# Reading the interface between a minibinder and GDP-mannose pyrophosphatase

A lysine on one strand of GDP-mannose pyrophosphatase does double duty at this binding site. Its backbone pairs with the first strand of a 94-residue minibinder, while its side chain lies against a binder phenylalanine. Alongside, the binder's fourth helix reaches across to a target helix.

Target sequence: MKNPWQTKNSKTIYENAWIKLEHHDVVIPSGKDGVYGKVCFKNKAIGIIPIDKEGNTWLVGQYRYTLNAYSLEIPMGGGPINEDFLDSAKRELKEETGLTAEKWTKIMTIHTSNSVTDEEGFIYLAEELTKGETEFEETEQLEIVKLPLSLAVQKVMEGEITDAISIAGLLKVAKMFNL

Starting binder: GREALGSLVVFLGPDANGRAAASITFFDDEEWNSDPNFQELQRLVAQGRFDAARRRASELLAAARTENDAIAYRMTLRGIDRADESVRRRARYQ

Predicted structure:
């Protein structure tokens, strides 16, 4: 199907190291002139669900500035566009949990709010885990929660986990493992 | 020393009888995990004595002599609260 949108011009309204807010003058699908505000992300969002042979997974708790609240999430971080996203996943898992894994499966691509932003997330299942060396971050207080995968899924169902990438990934692996 | 803070790990899962239980440890931090005061907190959490654990951790926080120790006990209190909530919630819904 042909894209019914046409961009006439665009300009940057605000930009920092992570995002760019653009104003677009467009022709909308009806053929009329319109405007569109787009938040462009400079990195992909990379989420990881580590699962050990006993059926446990790991969550990370931290304060999120944008929420002004503590958030319990799967291990996650930014994947620069110019880096292999699997390499990003391996790095983020090790930095946040100290874990390495021998078996990696990309289980999901997700767009987090596609009417507003082009943010794209990739979610990996990480298996055959090994405890690796860890590096501590001096400026962040992190909580790591190791728990049965079924309990992590229950936290999604009960609304304790509200991050979209975490919800989508945990529910997908719940289906994959018949939980 | 303790110039850098490790992460507190909260383990949630069933005990030998299938009941909801919890434990806490500092990730790869032998000094903290060998401290008798922290080991007392680990034992109380493992026994499900969350009110006693919270009370003792609060006392340790109030007596902390360094900012790193204070931060570690605040992390521990958050972990105790996480364990308490998880165990109580599962018991209520089971």
């Amino acid at each position: 199907m042909k894209n019914p949108w046409q961009t006439k011009n665009s300009k940057t309204i605000y930009e920092n190291a992570w995002i760019k807010l653009e104003h677009h003058d467009v022709v909308i699908p009806s053929g009329k002139d319109g405007v569109y505000g787009k938040v462009c992300f400079k990195n992909k969002a990379i989420g990881i669900i580590p699962i050990d042979k006993e059926g446990n997974t790991w969550l990370v708790g931290q304060y999120r500035y944008t929420l002004n609240a503590y958030s319990l999430e799967i291990p996650m971080g930014g994947g620069p566009i110019n880096e292999d996203f699997l390499d990003s996943a391996k790095r983020e898992l090790k930095e946040e949990t100290g874990l390495t894994a021998e078996k990696w499966t990309k289980i999901m691509t997700i767009h987090t709010s596609n009417s507003v932003t082009d943010e794209e997330g990739f979610i990996y299942l990480a298996e055959e885990l090994t405890k690796g060396e860890t590096e501590f971050e001096e400026t962040e207080q992190l909580e790591i929660v190791k728990l049965p995968l079924s309990l992590a899924v229950q936290k999604v169902m009960e609304g304790e986990i509200t991050d979209a990438i975490s919800i989508a990934g945990l529910l997908k692996v719940a289906k994959m493992f018949n939980l | 020393g303790r110039e850098a803070l490790g992460s507190l790990v909260v383990f949630l899962g069933p005990d030998a009888n299938g009941r909801a239980a919890a434990s806490i440890t500092f990730f790869d931090d032998e000094e903290w995990n060998s401290d008798p005061n922290f080991q007392e907190l680990q034992r109380l959490v493992a026994q499900g004595r969350f009110d006693a654990a919270r009370r003792r951790a609060s006392e340790l926080l109030a007596a902390a002599r360094t900012e790193n120790d204070a931060i570690a006990y605040r992390m521990t209190l958050r972990g105790i609260d996480r364990a308490d909530e998880s165990v109580r919630r599962r018991a209520r819904y089971q």

All structures and binding changes here come from a computational model assessing predicted interfaces, with nothing measured. Each candidate is built on the running best, and its replacements carry forward only if it takes over that role.

## 1. Leu12Gln

Q: Is Leu12Gln an upgrade over the starting design?

A: No, it's a predicted sideways move, so leucine stays. On the binder's first strand, Leu12 touches target Val145, Leu147 and Leu151 and pairs its backbone with target Lys146. Glutamine cannot be placed reliably, leaving it unclear why a polar side chain is tolerated.

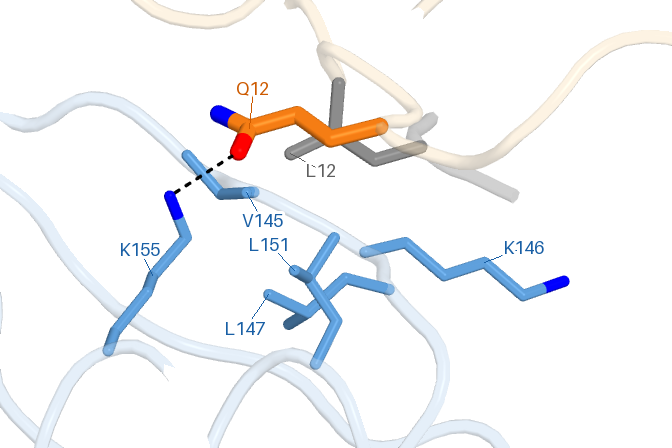
Leu12Gln, with the old side chain gray, the new one orange and target residues, including Val145, Leu147 and Leu151, blue. Only one of the repeated predictions is pictured each time, with dashes for its possible hydrogen bonds; the text counts only contacts that most of the models share.

## 2. Arg82Lys

Q: Would dropping Arg82Lys from the panel mean missing a better binder?

A: No, predicted binding declines. From the fourth helix, binder Arg82 rests against target Leu72, Glu143 and Val145 and forms salt bridges with Glu143 and Glu160. Lysine keeps the charge, which suggests that charge alone is insufficient, but its pose is too uncertain to say more.

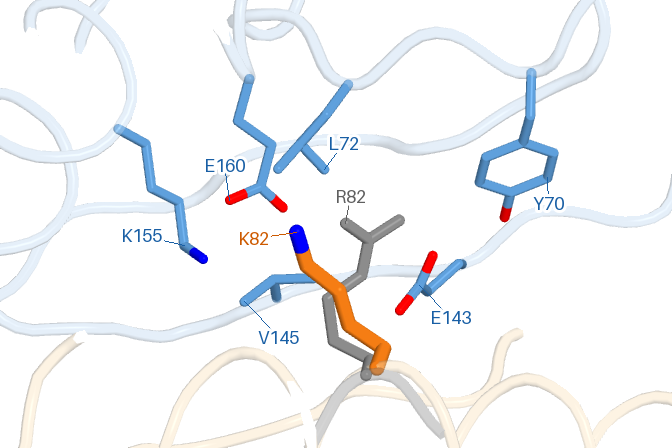
Arg82Lys laid onto the earlier design's pose, near target Leu72, Glu143, Val145 and Glu160.

## 3. Val9Glu, Val10Phe and Phe27His

Q: Can Val9Glu, Val10Phe and Phe27His together be regarded as beneficial?

A: No, they are predicted to be detrimental. On the binder's first strand, Val9 touches target Ile144 and Val10 touches target Val145, while the binder's loop residue Phe27 meets target Gly98, Lys131 and Thr134. Added charge and bulk may disturb the paired strands, but the new poses are unreliable and no single replacement can be blamed.

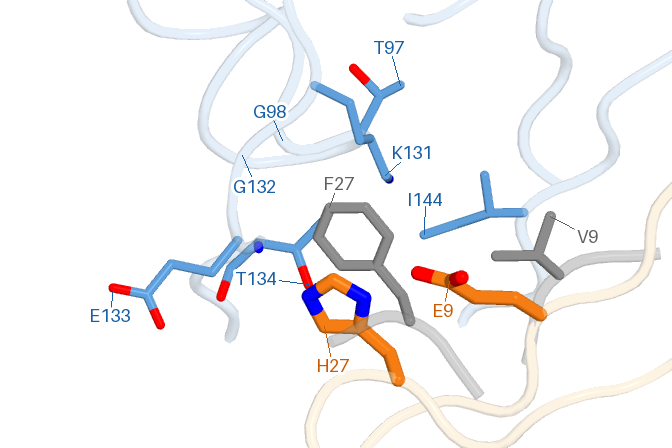
Phe27His and Val9Glu, with target Gly98, Lys131, Thr134 and Ile144.

## 4. Leu12Phe

Q: How should Leu12Phe rank against the running best?

A: Below it in predicted binding. Binder Leu12 fits against target Val145, Leu147 and Leu151, where a rigid aromatic ring may be harder to accommodate than leucine or flexible glutamine. That remains a guess, since the model settles on no clear placement for phenylalanine.

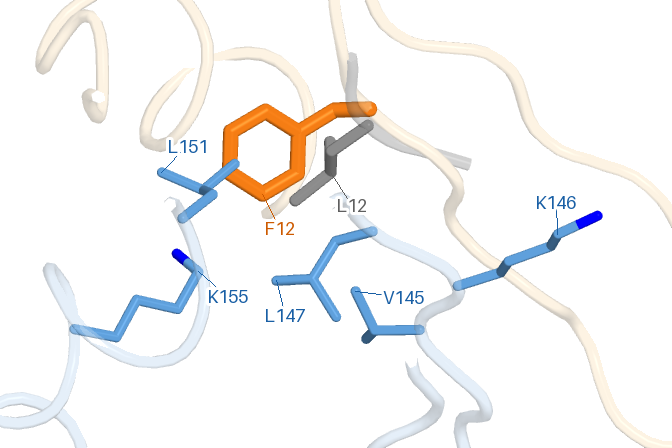
Leu12Phe laid onto the earlier design's pose, beside target Val145, Leu147 and Leu151.

## 5. Arg89Leu

Q: Is it true that Arg89Leu would leave binding unaffected?

A: No, predicted binding rises sharply, making this the running best. On the binder's fourth helix, Arg89 forms a salt bridge with target Glu158. Leucine instead nestles against Leu151, Gln154, Lys155 and Glu158 of the target helix. The carbon stems of those polar residues probably join Leu151 in a surface that suits a hydrophobic partner.

Elsewhere, binder Ser7 and Met75 gain contact with target Leu142 and Gln141, respectively. Binder Leu12 loses target Val145, and binder Arg82 now sits near the like charge of target Lys155.

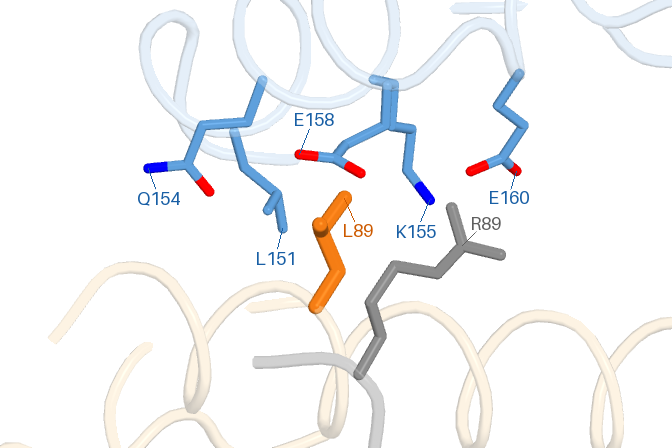
Arg89Leu, with target Leu151, Gln154, Lys155 and Glu158.

## 6. Gly6Arg

Q: What is the predicted binding consequence of Gly6Arg?

A: Decline. In a binder loop, Gly6 only grazes target Glu140, whereas arginine makes a backbone hydrogen bond with target Leu142. The added bond does not explain the loss; perhaps the loop benefits from glycine's flexibility.

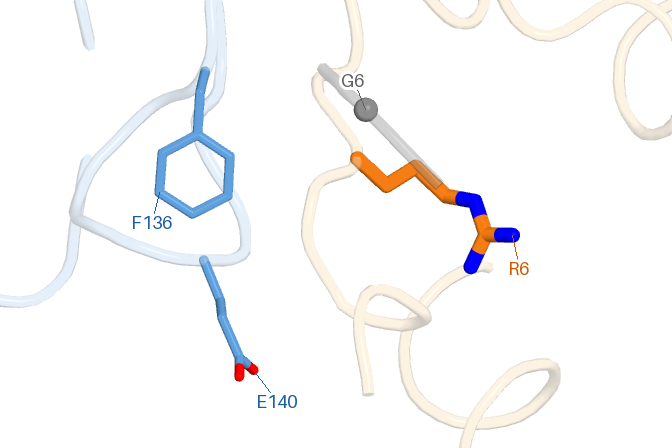
Gly6Arg, near target Phe136 and Glu140.

## 7. Tyr93Met

Q: Is Tyr93Met an upgrade over the running best?

A: Yes, it's a predicted upgrade, and it carries forward. Near the end of the binder's fourth helix, Tyr93 touches target Gln154 and Glu158 and hydrogen-bonds to the latter. Methionine lies against target Ser150, Leu151 and Gln154 instead. Its flexible, nonpolar chain plausibly extends the packing around binder Leu89 enough to outweigh the lost bond.

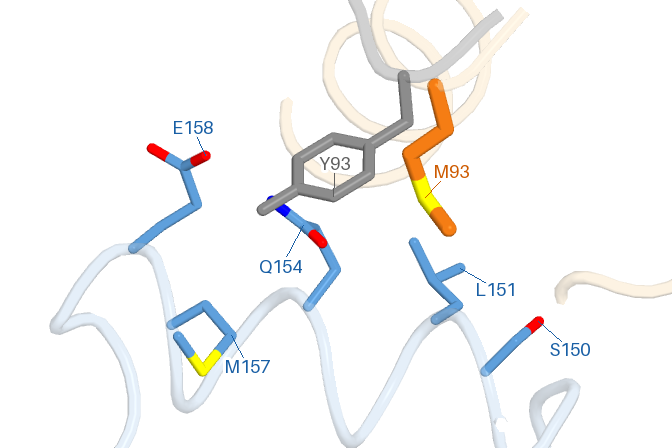
Tyr93Met, with target Ser150, Leu151, Gln154 and Glu158.

## 8. Met75Gln

Q: Would leaving out Met75Gln mean overlooking a better binder?

A: No, modelled binding weakens. Binder Met75, on the fourth helix, rests against target Gln141, while glutamine only brushes Gln141 and Leu142. The two side chains are similar in length, so the more polar one may simply pack less well here.

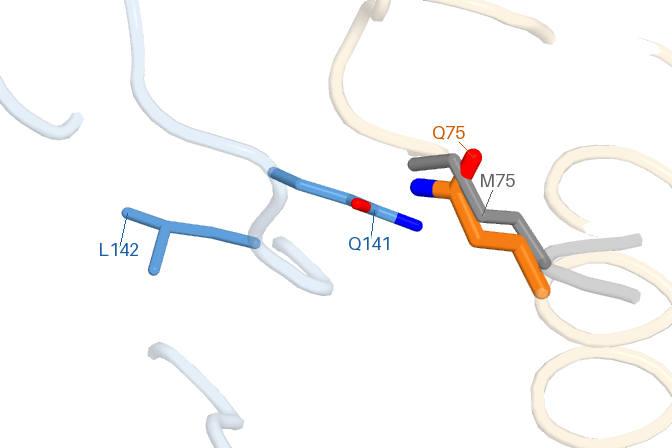
Met75Gln, beside target Gln141 and Leu142.

## 9. Val10Ile

Q: Can Val10Ile be regarded as beneficial for engaging the target?

A: No, it is predicted to be inconsequential, so valine stays. Both binder residues make backbone hydrogen bonds with target Ile144 and Lys146. Isoleucine adds contact with target Glu143 and Val145, but binder Asp28 also comes near target Glu135, and their like charges may offset any benefit.

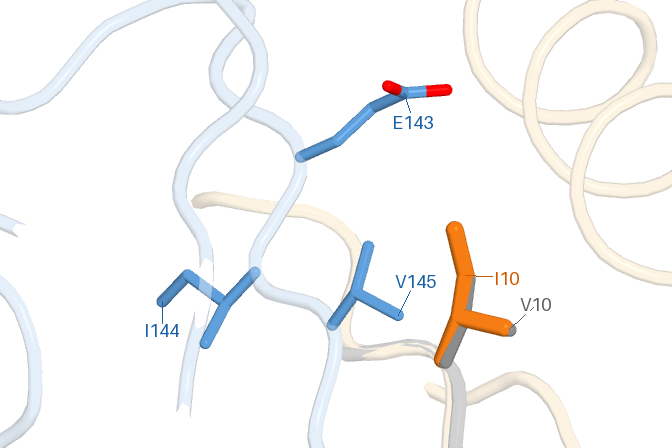
Val10Ile, with target Glu143, Ile144 and Val145.

## 10. Leu89His

Q: Where should Leu89His rank against the running best?

A: Far below it in predicted binding. Histidine hydrogen-bonds to target Glu158 but gives up leucine's broad contact with the target helix. Binder Met93 also loses target Ser150 and Leu151, and binder Ser86 loses its hydrogen bond to target Lys155, although binder Phe27 gains loop contacts. As with arginine, a polar link to Glu158 seems a poor substitute for hydrophobic packing.

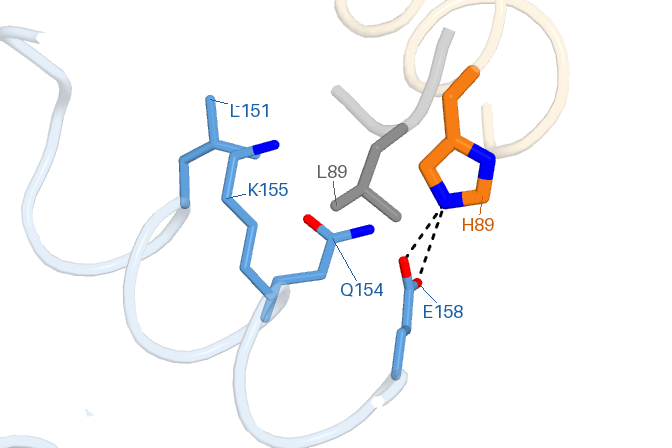
Leu89His, with target Leu151, Gln154, Lys155 and Glu158.

## 11. Arg82Thr

Q: Is it true that Arg82Thr would leave binding unchanged?

A: No, predicted binding rises, and threonine joins the running best. It gives up arginine's salt bridges and contact with target Leu72, but hydrogen-bonds to target Glu143 and still touches Glu143 and Val145. Binder Val10 gains contact with target Glu143, and binder Arg78 hydrogen-bonds to target Tyr63. A compact polar residue may fit against this strand better than long arginine or lysine.

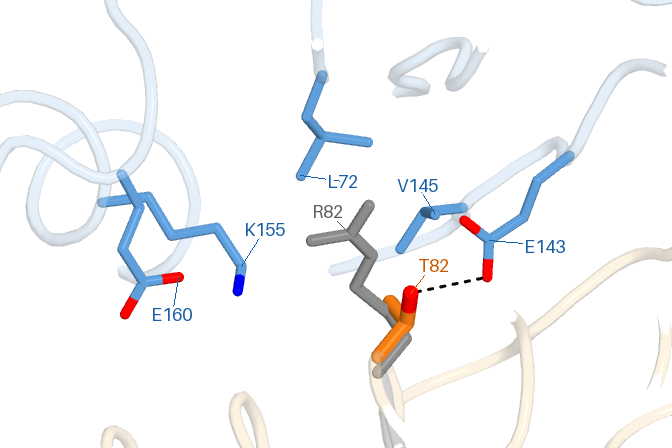
Arg82Thr, with target Leu72, Glu143, Val145 and Glu160.

## 12. Leu5Ile, Met75Val and Arg78Val

Q: What follows for binding from Leu5Ile, Met75Val and Arg78Val together?

A: Decline, and the predicted drop is large. On the binder's fourth helix, Val78 keeps arginine's contact with target Tyr70 but lacks its hydrogen bond to target Tyr63. Binder positions 5 and 75 only skim the target before and after, while binder Leu12 shifts from target Leu151 to Val145. Valine is generally a poor helix former, which could contribute, but the three effects cannot be separated.

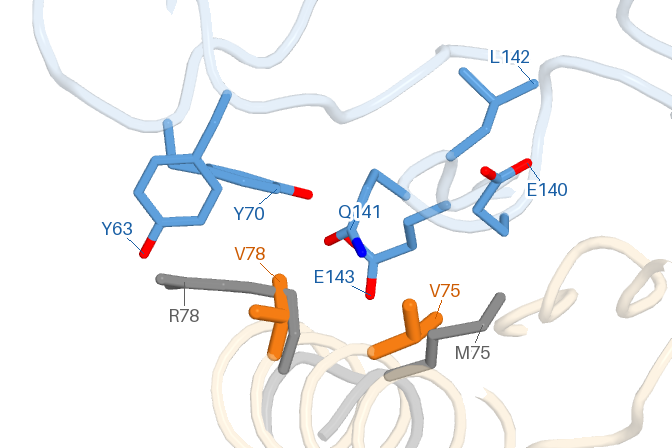
Arg78Val and Met75Val, with target Tyr63, Tyr70, Gln141 and Leu142.

## 13. Leu12Ile and Arg90Leu

Q: Is Leu12Ile with Arg90Leu an upgrade over the running best?

A: Yes, the pair is a computed upgrade, and both carry forward. Binder Ile12 preserves leucine's backbone pairing with target Lys146 and its contacts with Leu147 and Leu151. On the binder's fourth helix, Leu90 settles against target Leu151, which arginine hardly reaches. Better coverage of that hydrophobic spot may explain the gain, even as binder Arg78 loses its bond to target Tyr63, but neither replacement is tested alone.

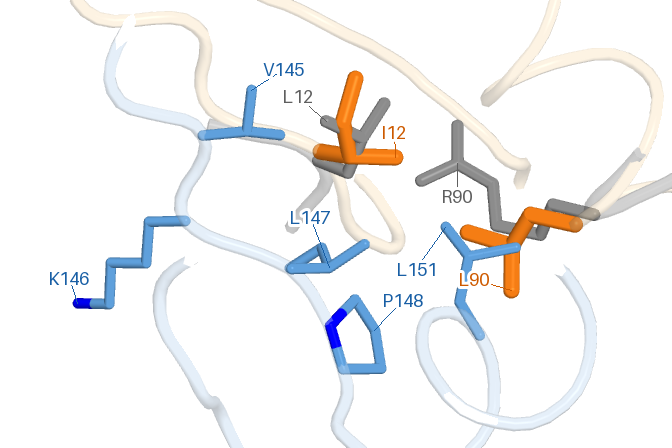
Leu12Ile and Arg90Leu, with target Lys146, Leu147 and Leu151.

## 14. Asp28Thr

Q: Would dropping Asp28Thr mean missing a better binder?

A: No, it is expected to bind about the same, so aspartate stays. In a binder loop, Asp28 touches target Glu135, while threonine makes only glancing contact with target Thr134. Removing a like charge may be balanced by losing contact, or this position may matter little.

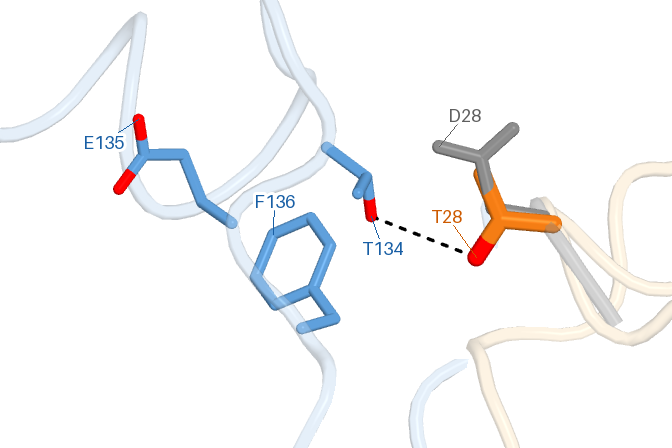
Asp28Thr, near target Thr134, Glu135 and Phe136.

## 15. Phe27Asn

Q: Can Phe27Asn be counted as beneficial for binding?

A: No, it is inconsequential in the model, and phenylalanine stays. By now, binder Phe27 only grazes target Thr97. Asparagine adds a hydrogen bond to target Thr134, but binder Ser7 loses one to the backbone of target Leu142, possibly an even trade.

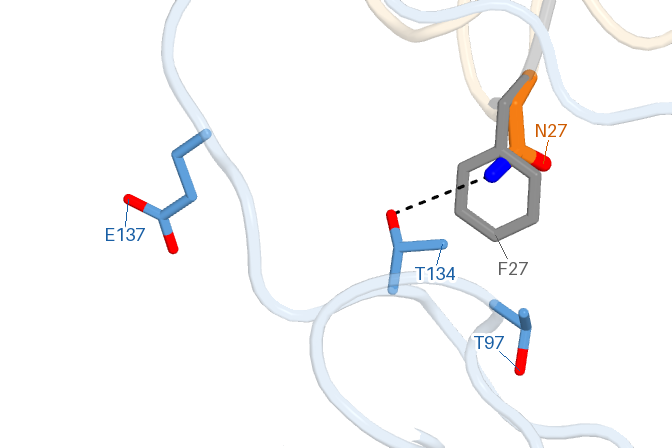
Phe27Asn, near target Thr97, Thr134 and Glu137.

## 16. Leu5Pro, Phe11Glu and Phe26Trp

Q: How should the candidate with Leu5Pro, Phe11Glu and Phe26Trp rank against the running best?

A: Above it in predicted binding, so all three are kept. Binder Glu11 retains phenylalanine's contact with target Lys146 and adds a salt bridge. Binder Pro5 makes a backbone hydrogen bond to target Gln141, where leucine only brushes target Glu140. Position 26, on the binder's second strand, has no consistent target contact either way, and binder Val10 loses target Val145. The charge pairing and new loop bond are plausible contributors, but the credit belongs to the set.

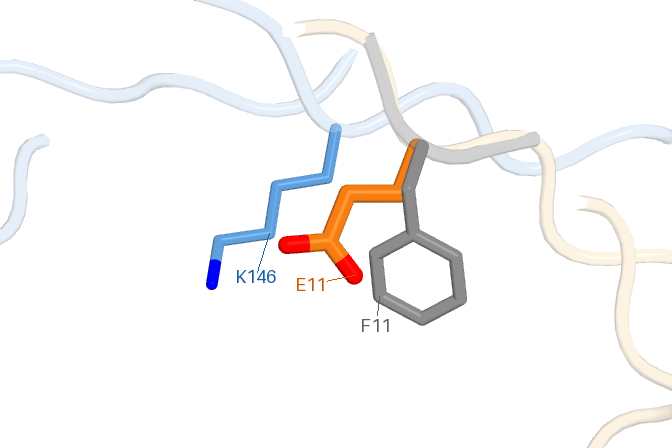
Phe11Glu, beside target Lys146.

## What this target wants

Candidate 16 is the overall best, with far better predicted binding than the start and a confidently modelled interface. It carries Leu5Pro, Phe11Glu, Leu12Ile, Phe26Trp, Arg82Thr, Arg89Leu, Arg90Leu and Tyr93Met.

Final binder: GREAPGSLVVEIGPDANGRAAASITWFDDEEWNSDPNFQELQRLVAQGRFDAARRRASELLAAARTENDAIAYRMTLRGIDTADESVRLLARMQ

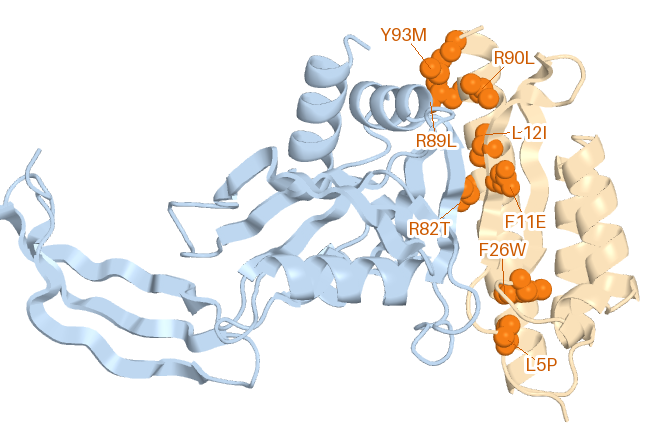
The whole final complex, with the target pale blue, the binder pale orange and side chains that differ from the start as orange spheres.

The predictions favor a binder strand whose positions 8, 10 and 12 pair with the target backbone at Leu142, Ile144 and Lys146. Valine or isoleucine serves at binder position 10. Isoleucine at 12 and a glutamate at 11, facing target Lys146, also fit, though both are supported only in combinations.

Against the target helix around Leu151, the predictions favor nonpolar binder side chains: leucine at 89 above all, methionine at 93 and, less certainly, leucine at 90. Earlier on the binder helix, they prefer compact threonine at 82, beside target Glu143, and methionine over glutamine at 75.

The modelled choices to avoid are arginine or histidine at 89, long positive side chains at 82, phenylalanine at 12 and arginine at 6. Although this site is rich in charged residues, close packing often appears to count for more than a salt bridge or hydrogen bond.